User: The target is a bacterial SnoaL-like domain-containing protein: MNEHTPAAVAAAYFEALASGDVPTAMAQLSPQVVWHQPGANRFSGEHAGVEGVGALLGGMMEASNGSFQLAVTGPAMVNGELVAVPVRFSGTNADASMDMAGVDLLTVRDGKIAAVHLFSADGAAEDAFWGRV

The starting nanobody, numbered sequentially like the target, is: QVQLVESGGGLVQAGGSLRLSCAASGFPIFFYDMAWFRRAPGKEREFVAAIRGITDSTFYTDSVKGRFTISRDHAKNTVSLQMNSLRPEDTAVYYCAAKLISRDPSEPYKFWGQGTRVTVSA

Computed backbone of the complex, before any changes:
């Protein structure tokens, strides 16, 4: 399998996440990656570079007391440079829990993830969970 | 919740070595700047060494360069401080500290361990 195809890069990313291999997952990101969080909450908007994404993901783990989880729920769907991945994500904090379907849309260029756009089935619930802005 | 627990402190003669370990729970250390600070009796806490999140770039205060090495192990989620050629002035309580990576490296460290005592006898 060509390890540089969009499908292969997405598979490497999610397989590393599922096994808890954070360094390998983050190695799939371009140094110029832009990560797009949906909604109107404390994490919403653009997060640039591997350090920006690291701050985002680390922040979400802190806010959920380590409970945030994301699992792939179906096959990756490829269109050119784009890979759409159906997911389910959940978390618990002191006040609330969330558990919903979503889509991670990855843009893969030059064998690296150049952009991620996240889609949440219940944006209002997610905004409430992270904290509305 | 982020928790940091130091170990490996003890009594050692000058010229000896010790290895400190800091076990982190509640987060992957990959996303964090990790550091060691120390507090000698009667003094303020001072920076010793740091390792930057993601890149693993390392930084040392001048008095420990060439003698101390900071490293981390992502599989064990630990950060370590190898201390060689120890001197009596290295006697202190050593603290592990963490902060999320950010574009502003001057942000203060947010999470702190309880400390481990190192005593270096003449």
């Amino acid at each position: 399998m060509n390890e540089h195809t969009p499908a292969a890069v997405a598979a490497a990313y999610f397989e590393a996440l599922a096994s808890g291999d954070v360094p390998t997952a983050m190695a799939q990101l371009s140094p110029q990656v832009v990560w797009h969080q949906p909604g109107a909450n404390r994490f919403s908007g653009e997060h640039a570079g591997v350090e920006g994404v690291g701050a985002l993901l680390g922040g979400m783990m802190e806010a959920s007391n380590g409970s945030f989880q994301l699992a792939v729920t179906g096959p990756a769907m490829v269109n050119g440079e784009l890979v759409a991945v159906p997911v389910r994500f959940s978390g618990t904090n002191a006040d609330a829990s969330m558990d919903m379907a979503g889509v991670d849309l990855l843009t893969v260029r030059d064998g690296k993830i150049a952009a991620v756009h996240l889609f949440s089935a219940d944006g209002a619930a997610e905004d409430a969970f992270w904290g509305r802005v | 919740q982020v928790q940091l627990v130091e170990s490996g402190g003890g009594l050692v003669q000058a010229g000896g070595s010790l290895r400190l370990s800091c076990a982190a729970s509640g987060f992957p250390i990959f996303f964090y700047d990790m550091a060691w600070f120390r507090r000698a009796p009667g003094k303020e806490r001072e920076f010793v060494a740091a390792i930057r999140g993601i890149t693993d770039s390392t930084f040392y205060t001048d008095s420990v360069k060439g003698r101390f090495t900071i490293s981390r192990d992502h599989a064990k989620n630990t950060v370590s401080l190898q201390m060689n050629s120890l001197r009596p002035e290295d006697t202190a309580v050593y603290y592990c500290a963490a902060k999320l990576i950010s574009r502003d490296p001057s942000e203060p460290y947010k999470f702190w361990g309880q400390g481990t005592r190192v005593t270096v006898s003449a």

Advisor: All structures and binding outcomes here come from computation, not experiment.

User: The first trial is Arg52→Asn in the binder's CDR2, where arginine forms a salt bridge with target Glu51. What happens?

Advisor: Predicted binding is reduced, and the variant cannot be placed reliably on the target. Asparagine is probably a poor substitute because it lacks both the charge and the reach of arginine.

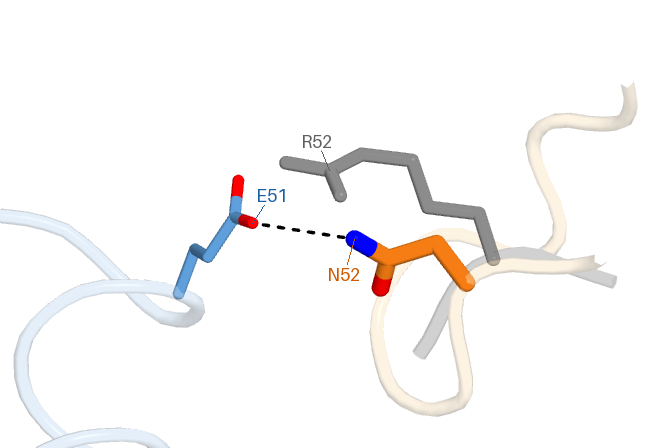
Arg52→Asn beside target Glu51, with the old side chain gray, the new one orange and the target blue. Dashes in these pictures mark polar contacts in a single prediction; only those that persist from model to model count as bonds in the text.

User: Binder Ile101, in CDR3, rests against target Glu51, Gly54 and Ala55. What about Ile101→Val?

Advisor: Predicted binding is essentially unchanged, so isoleucine stays. Valine keeps only the contact with target Glu51, suggesting that the others contribute little here.

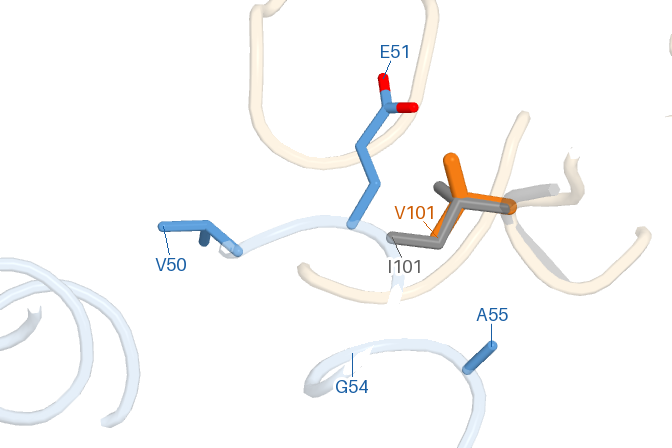
Ile101→Val with target Val50, Glu51, Gly54 and Ala55.

User: And Ile101→Pro, facing those same residues?

Advisor: This ranks worse than the start. There is no dependable pose to inspect, but proline may restrict CDR3 to a less suitable shape.

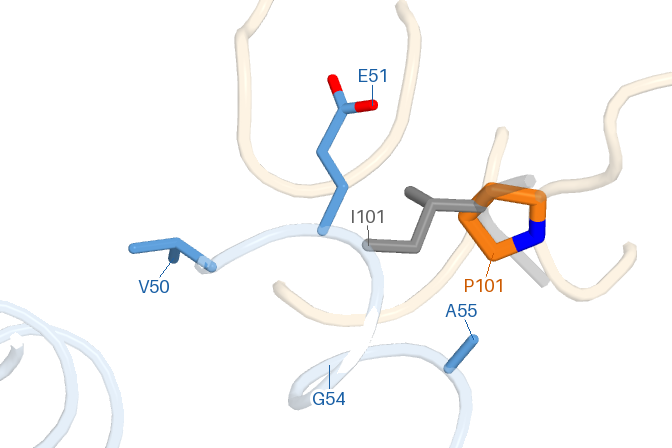
Ile101→Pro with target Val50, Glu51, Gly54 and Ala55.

User: In CDR1, Phe30 covers target Val22, Pro23 and Met26. How does Phe30→Ala fare?

Advisor: Predicted affinity falls, and the binding geometry is uncertain. A lone methyl group likely leaves much of this hydrophobic patch uncovered.

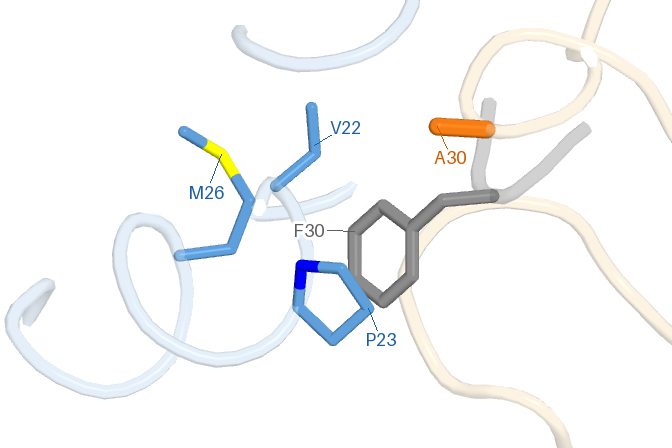
Phe30→Ala with target Val22, Pro23 and Met26.

User: Pro28, also in CDR1, touches target Val22. What does Pro28→Ile do?

Advisor: The modelled interaction gets much stronger, making this the best design so far. Isoleucine reaches target Met61 as well as Val22, plausibly burying more nonpolar surface. Elsewhere, binder Leu100 gains target Ala55, while binder Ile101 leaves target Gly54 and binder Gln1 loses its backbone hydrogen bond to target Asn65.

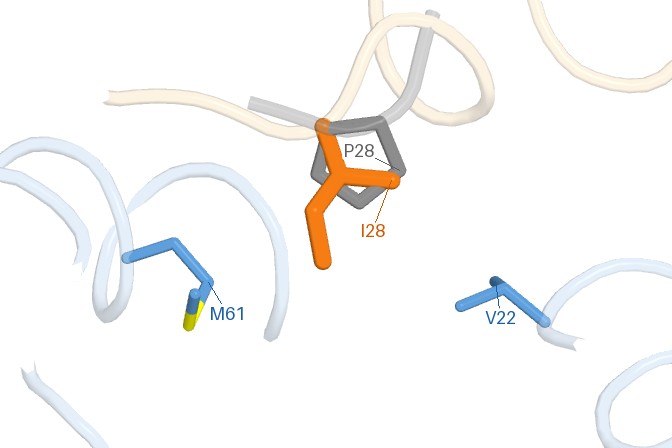
Pro28→Ile with target Val22 and Met61.

User: With Ile28 carried forward, binder Ile101 contacts target Glu51 and Ala55. What about Ile101→Arg?

Advisor: It is expected to reduce affinity. Despite their opposite charges, the arginine only grazes target Glu51. Binder Arg52 loses its salt bridge, and binder Phe31 and Leu100 come away from target Gly58. A second long, positive side chain may disturb the existing pairing.

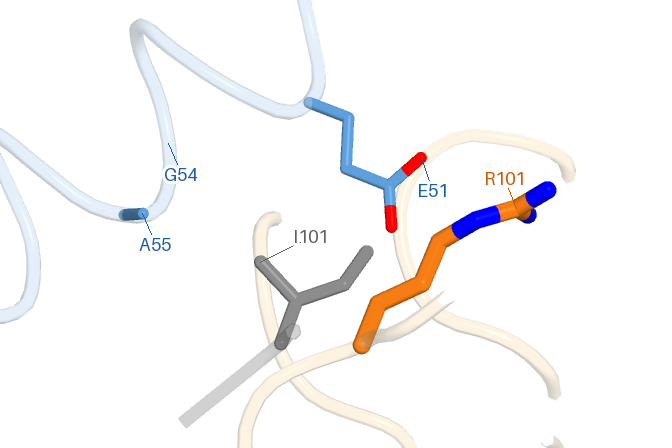
Ile101→Arg with target Glu51, Gly54 and Ala55.

User: What if Phe30→Met replaces the binder's ring on target Val22, Pro23 and Met26?

Advisor: The variant ranks worse than the best design so far. Methionine touches the same residues, although binder Leu100 loses target Ala55. A flexible chain probably fits this patch less snugly than a flat, rigid ring.

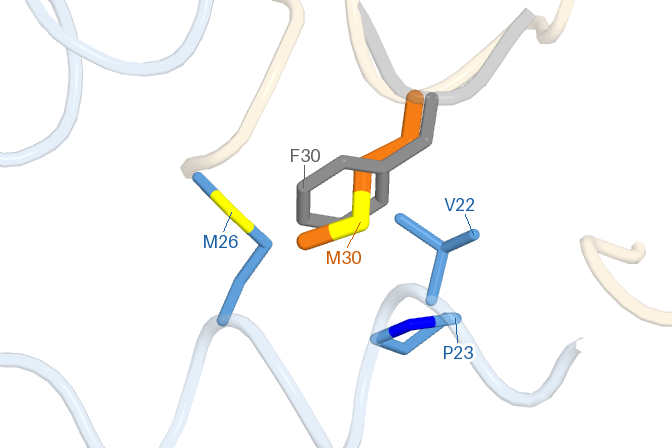
Phe30→Met with target Val22, Pro23 and Met26.

User: Gly26 in CDR1 just brushes target Met61, Asn65 and Gly66. How does Gly26→Asn compare?

Advisor: Predicted binding is improved, and Asn26 joins the best design so far. It makes only glancing contact with the same residues, so the contacts do not explain the gain. Replacing glycine might steady the loop.

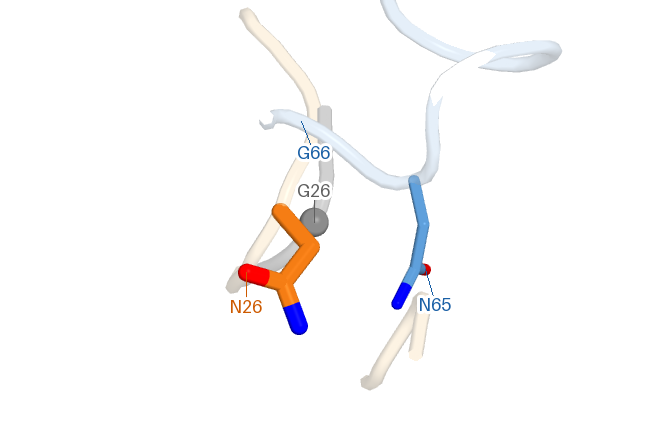
Gly26→Asn with target Asn65 and Gly66.

User: On that design, what does Phe30→Val do where the ring meets target Val22, Pro23 and Met26?

Advisor: Predicted affinity falls sharply, with no trustworthy pose. Taken with alanine and methionine, valine suggests that hydrophobicity alone is insufficient and that the ring's size and shape matter.

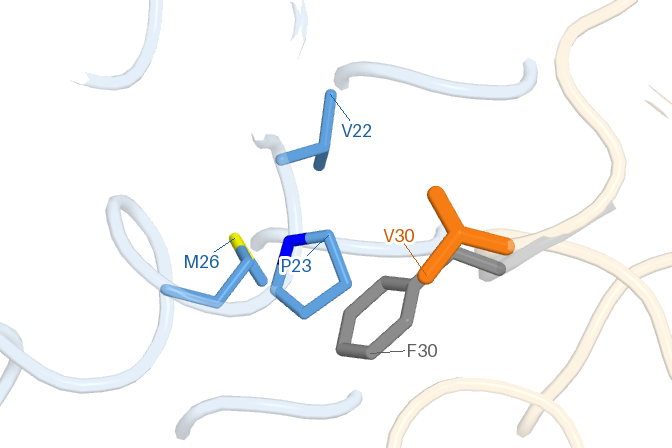
Phe30→Val with target Val22, Pro23 and Met26.

User: Thr55 in CDR2 has only marginal contact with target Glu51. What about Thr55→Tyr?

Advisor: The modelled interaction gets weaker. Tyrosine finds no consistent partner, and the salt bridge from binder Arg52 to target Glu51 disappears. The bulky ring may displace that neighboring pair.

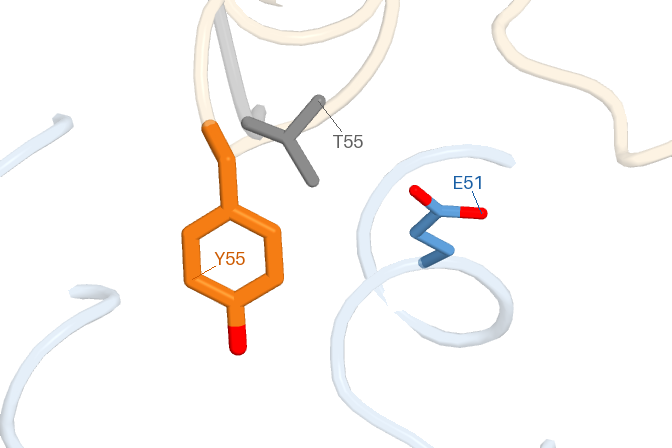
Thr55→Tyr with target Glu51.

User: Binder Ile28 lies against target Val22 and Met61. What follows from Ile28→Lys?

Advisor: Predicted binding is reduced. Lysine retains target Val22 but misses Met61, as proline does. This supports the idea that the position benefits from a nonpolar side chain spanning both.

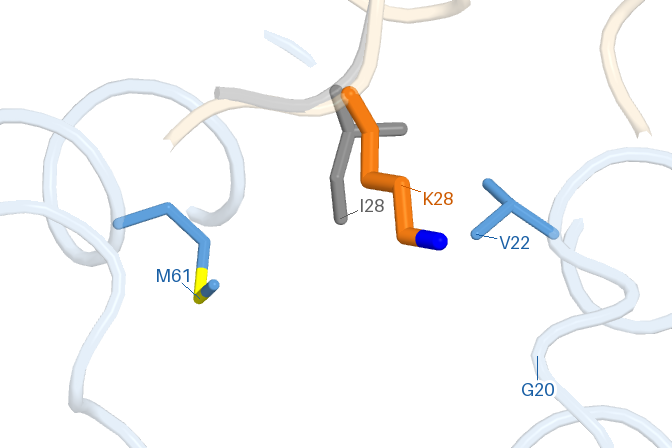
Ile28→Lys with target Gly20, Val22 and Met61.

User: How about Ile101→His, where the binder's isoleucine meets target Glu51 and Ala55?

Advisor: It ranks worse. Histidine sits against target Glu51 and hydrogen-bonds to it, while binder Ile54, Thr55 and Leu100 pick up target Gly54, Glu51 and Glu62, respectively. However, binder Arg52 loses its salt bridge, and binder Ile28 and Phe31 lose target Met61 and Met26, respectively. The new contacts apparently cannot repay those losses.

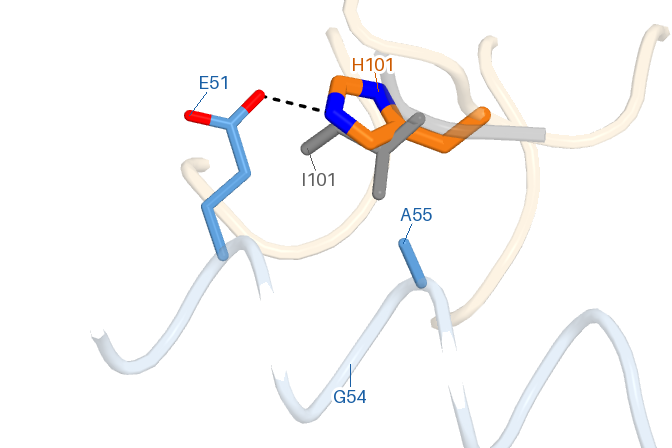
Ile101→His with target Glu51, Gly54 and Ala55.

User: Phe111 in CDR3 leans on target Glu62. What is the effect of Phe111→Val?

Advisor: Predicted affinity falls. Valine makes no lasting target contact, and binder Lys110 loses its salt bridge to target Glu62. The ring may help hold that charged pair in position.

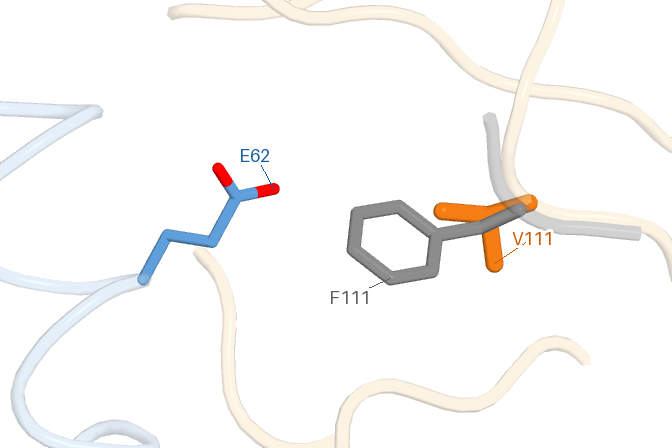
Phe111→Val with target Glu62.

User: Ile54 in CDR2 contacts target Val50 and Glu51. How does Ile54→Leu fare?

Advisor: Predicted affinity rises, and Leu54 becomes part of the best design so far. Its partners are the same, so they offer no explanation. Leucine's different branching may simply fit the helix surface more comfortably.

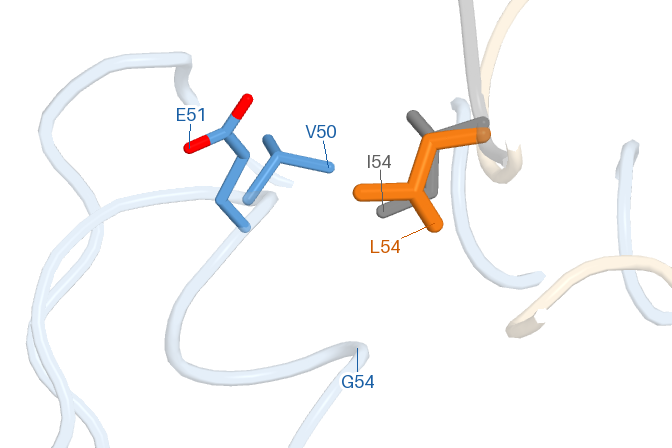
Ile54→Leu with target Val50, Glu51 and Gly54.

User: Leu100 in CDR3 sits over target Ala55 and Gly58. What about Leu100→Trp?

Advisor: That ranks far worse, and no reliable complex emerges. These small target residues let the binder approach the helix closely, probably leaving too little room for tryptophan.

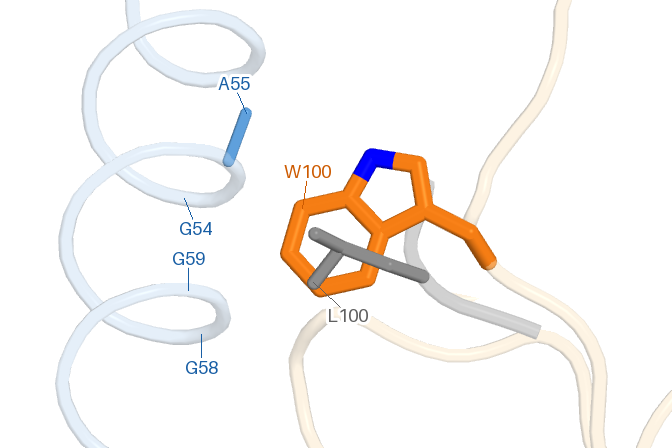
Leu100→Trp with target Gly54, Ala55, Gly58 and Gly59.

User: Phe31 in CDR1 nestles among target Val22, Met26, Gly54, Leu57 and Gly58. What does Phe31→Lys do?

Advisor: Predicted binding is greatly reduced. The variant's placement is uncertain, but burying a charge in this nonpolar hollow would likely be costly, as would losing the ring.

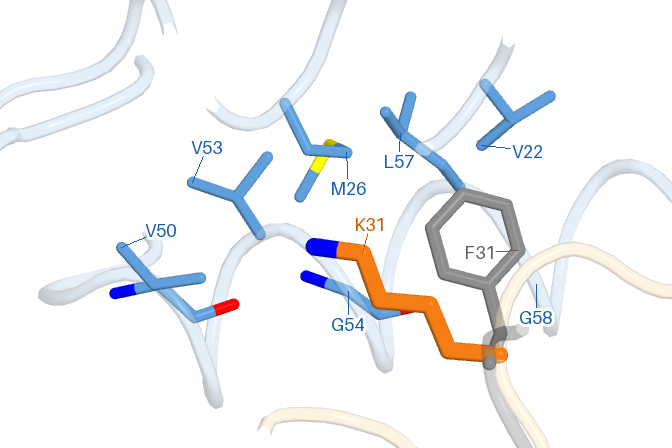
Phe31→Lys laid onto the earlier design's pose, with target Val22, Met26, Gly54, Leu57 and Gly58.

User: And Phe31→Ile, in that same hollow?

Advisor: The modelled interaction gets much weaker. Isoleucine keeps target Met26, Gly54 and Leu57 but misses Val22 and Gly58. Binder Leu54 gains target Met26, yet binder Gln1, Ile28 and Ile101 lose their respective links to target Asn65, Met61 and Ala55. The full ring seems necessary to fill the hollow and seat the surrounding loops.

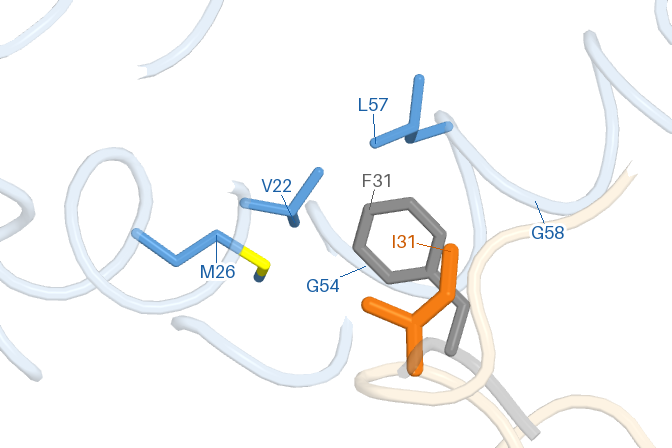
Phe31→Ile with target Val22, Met26, Gly54, Leu57 and Gly58.

User: Binder Arg52 still pairs with target Glu51. What does Arg52→Asn do in the best design so far?

Advisor: Predicted affinity drops steeply. Asparagine has no stable target contact, and binder Ile101 loses target Ala55. The salt bridge appears to remain important despite the changes elsewhere.

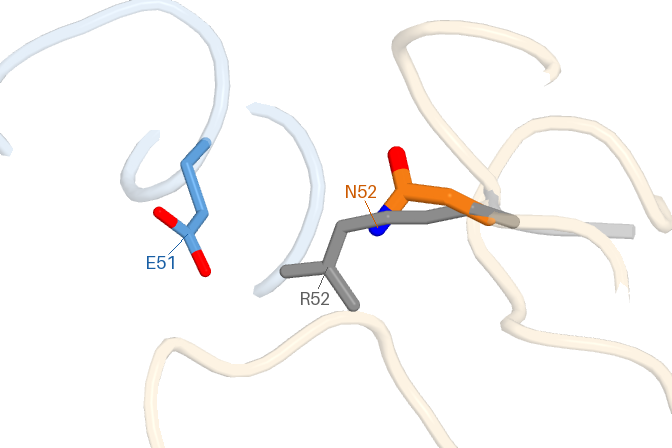
Arg52→Asn with target Glu51.

User: Which design ranks best overall?

Advisor: The one carrying Gly26→Asn + Pro28→Ile + Ile54→Leu, which ranks far better than the start: QVQLVESGGGLVQAGGSLRLSCAASNFIIFFYDMAWFRRAPGKEREFVAAIRGLTDSTFYTDSVKGRFTISRDHAKNTVSLQMNSLRPEDTAVYYCAAKLISRDPSEPYKFWGQGTRVTVSA

Its interface is predicted with moderate confidence. In this model, binder Asn26 rests against target Asn65 and shares a backbone-to-backbone hydrogen bond with target Gly66, a closer fit than its own trial shows. Binder framework residues Gln1 and Val2 also make backbone hydrogen bonds to target Asn65.

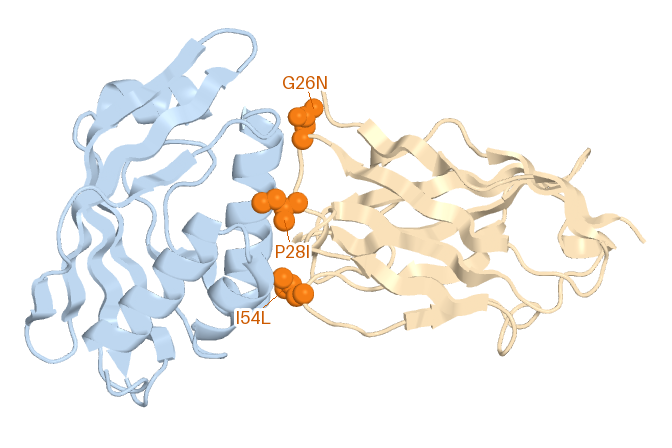
The whole final complex, with the target pale blue, the binder pale orange and side chains that differ from the start as orange spheres.

User: What does this target want from a binder?

Advisor: The predictions favor a hydrophobic center supplied by CDR1. Binder Phe30 covers target Val22, Pro23 and Met26, binder Phe31 fills the hollow beside target Gly54, Leu57 and Gly58, and binder Ile28 extends the packing to target Met61. Salt bridges flank this center, from binder Arg52 to target Glu51 and from binder Lys110 to target Glu62, the latter apparently supported by binder Phe111.

Along the target helix, the models prefer medium-sized aliphatic side chains: leucine at binder positions 54 and 100, and isoleucine or valine at 101. At the edge, asparagine ranks above glycine at binder position 26.

They disfavor replacing the binder's interface phenylalanines, putting lysine at 28 or 31, tryptophan at 100 or proline at 101. They also weigh against large polar side chains at 55 or 101, which cost binder Arg52 its salt bridge even when they add a hydrogen bond.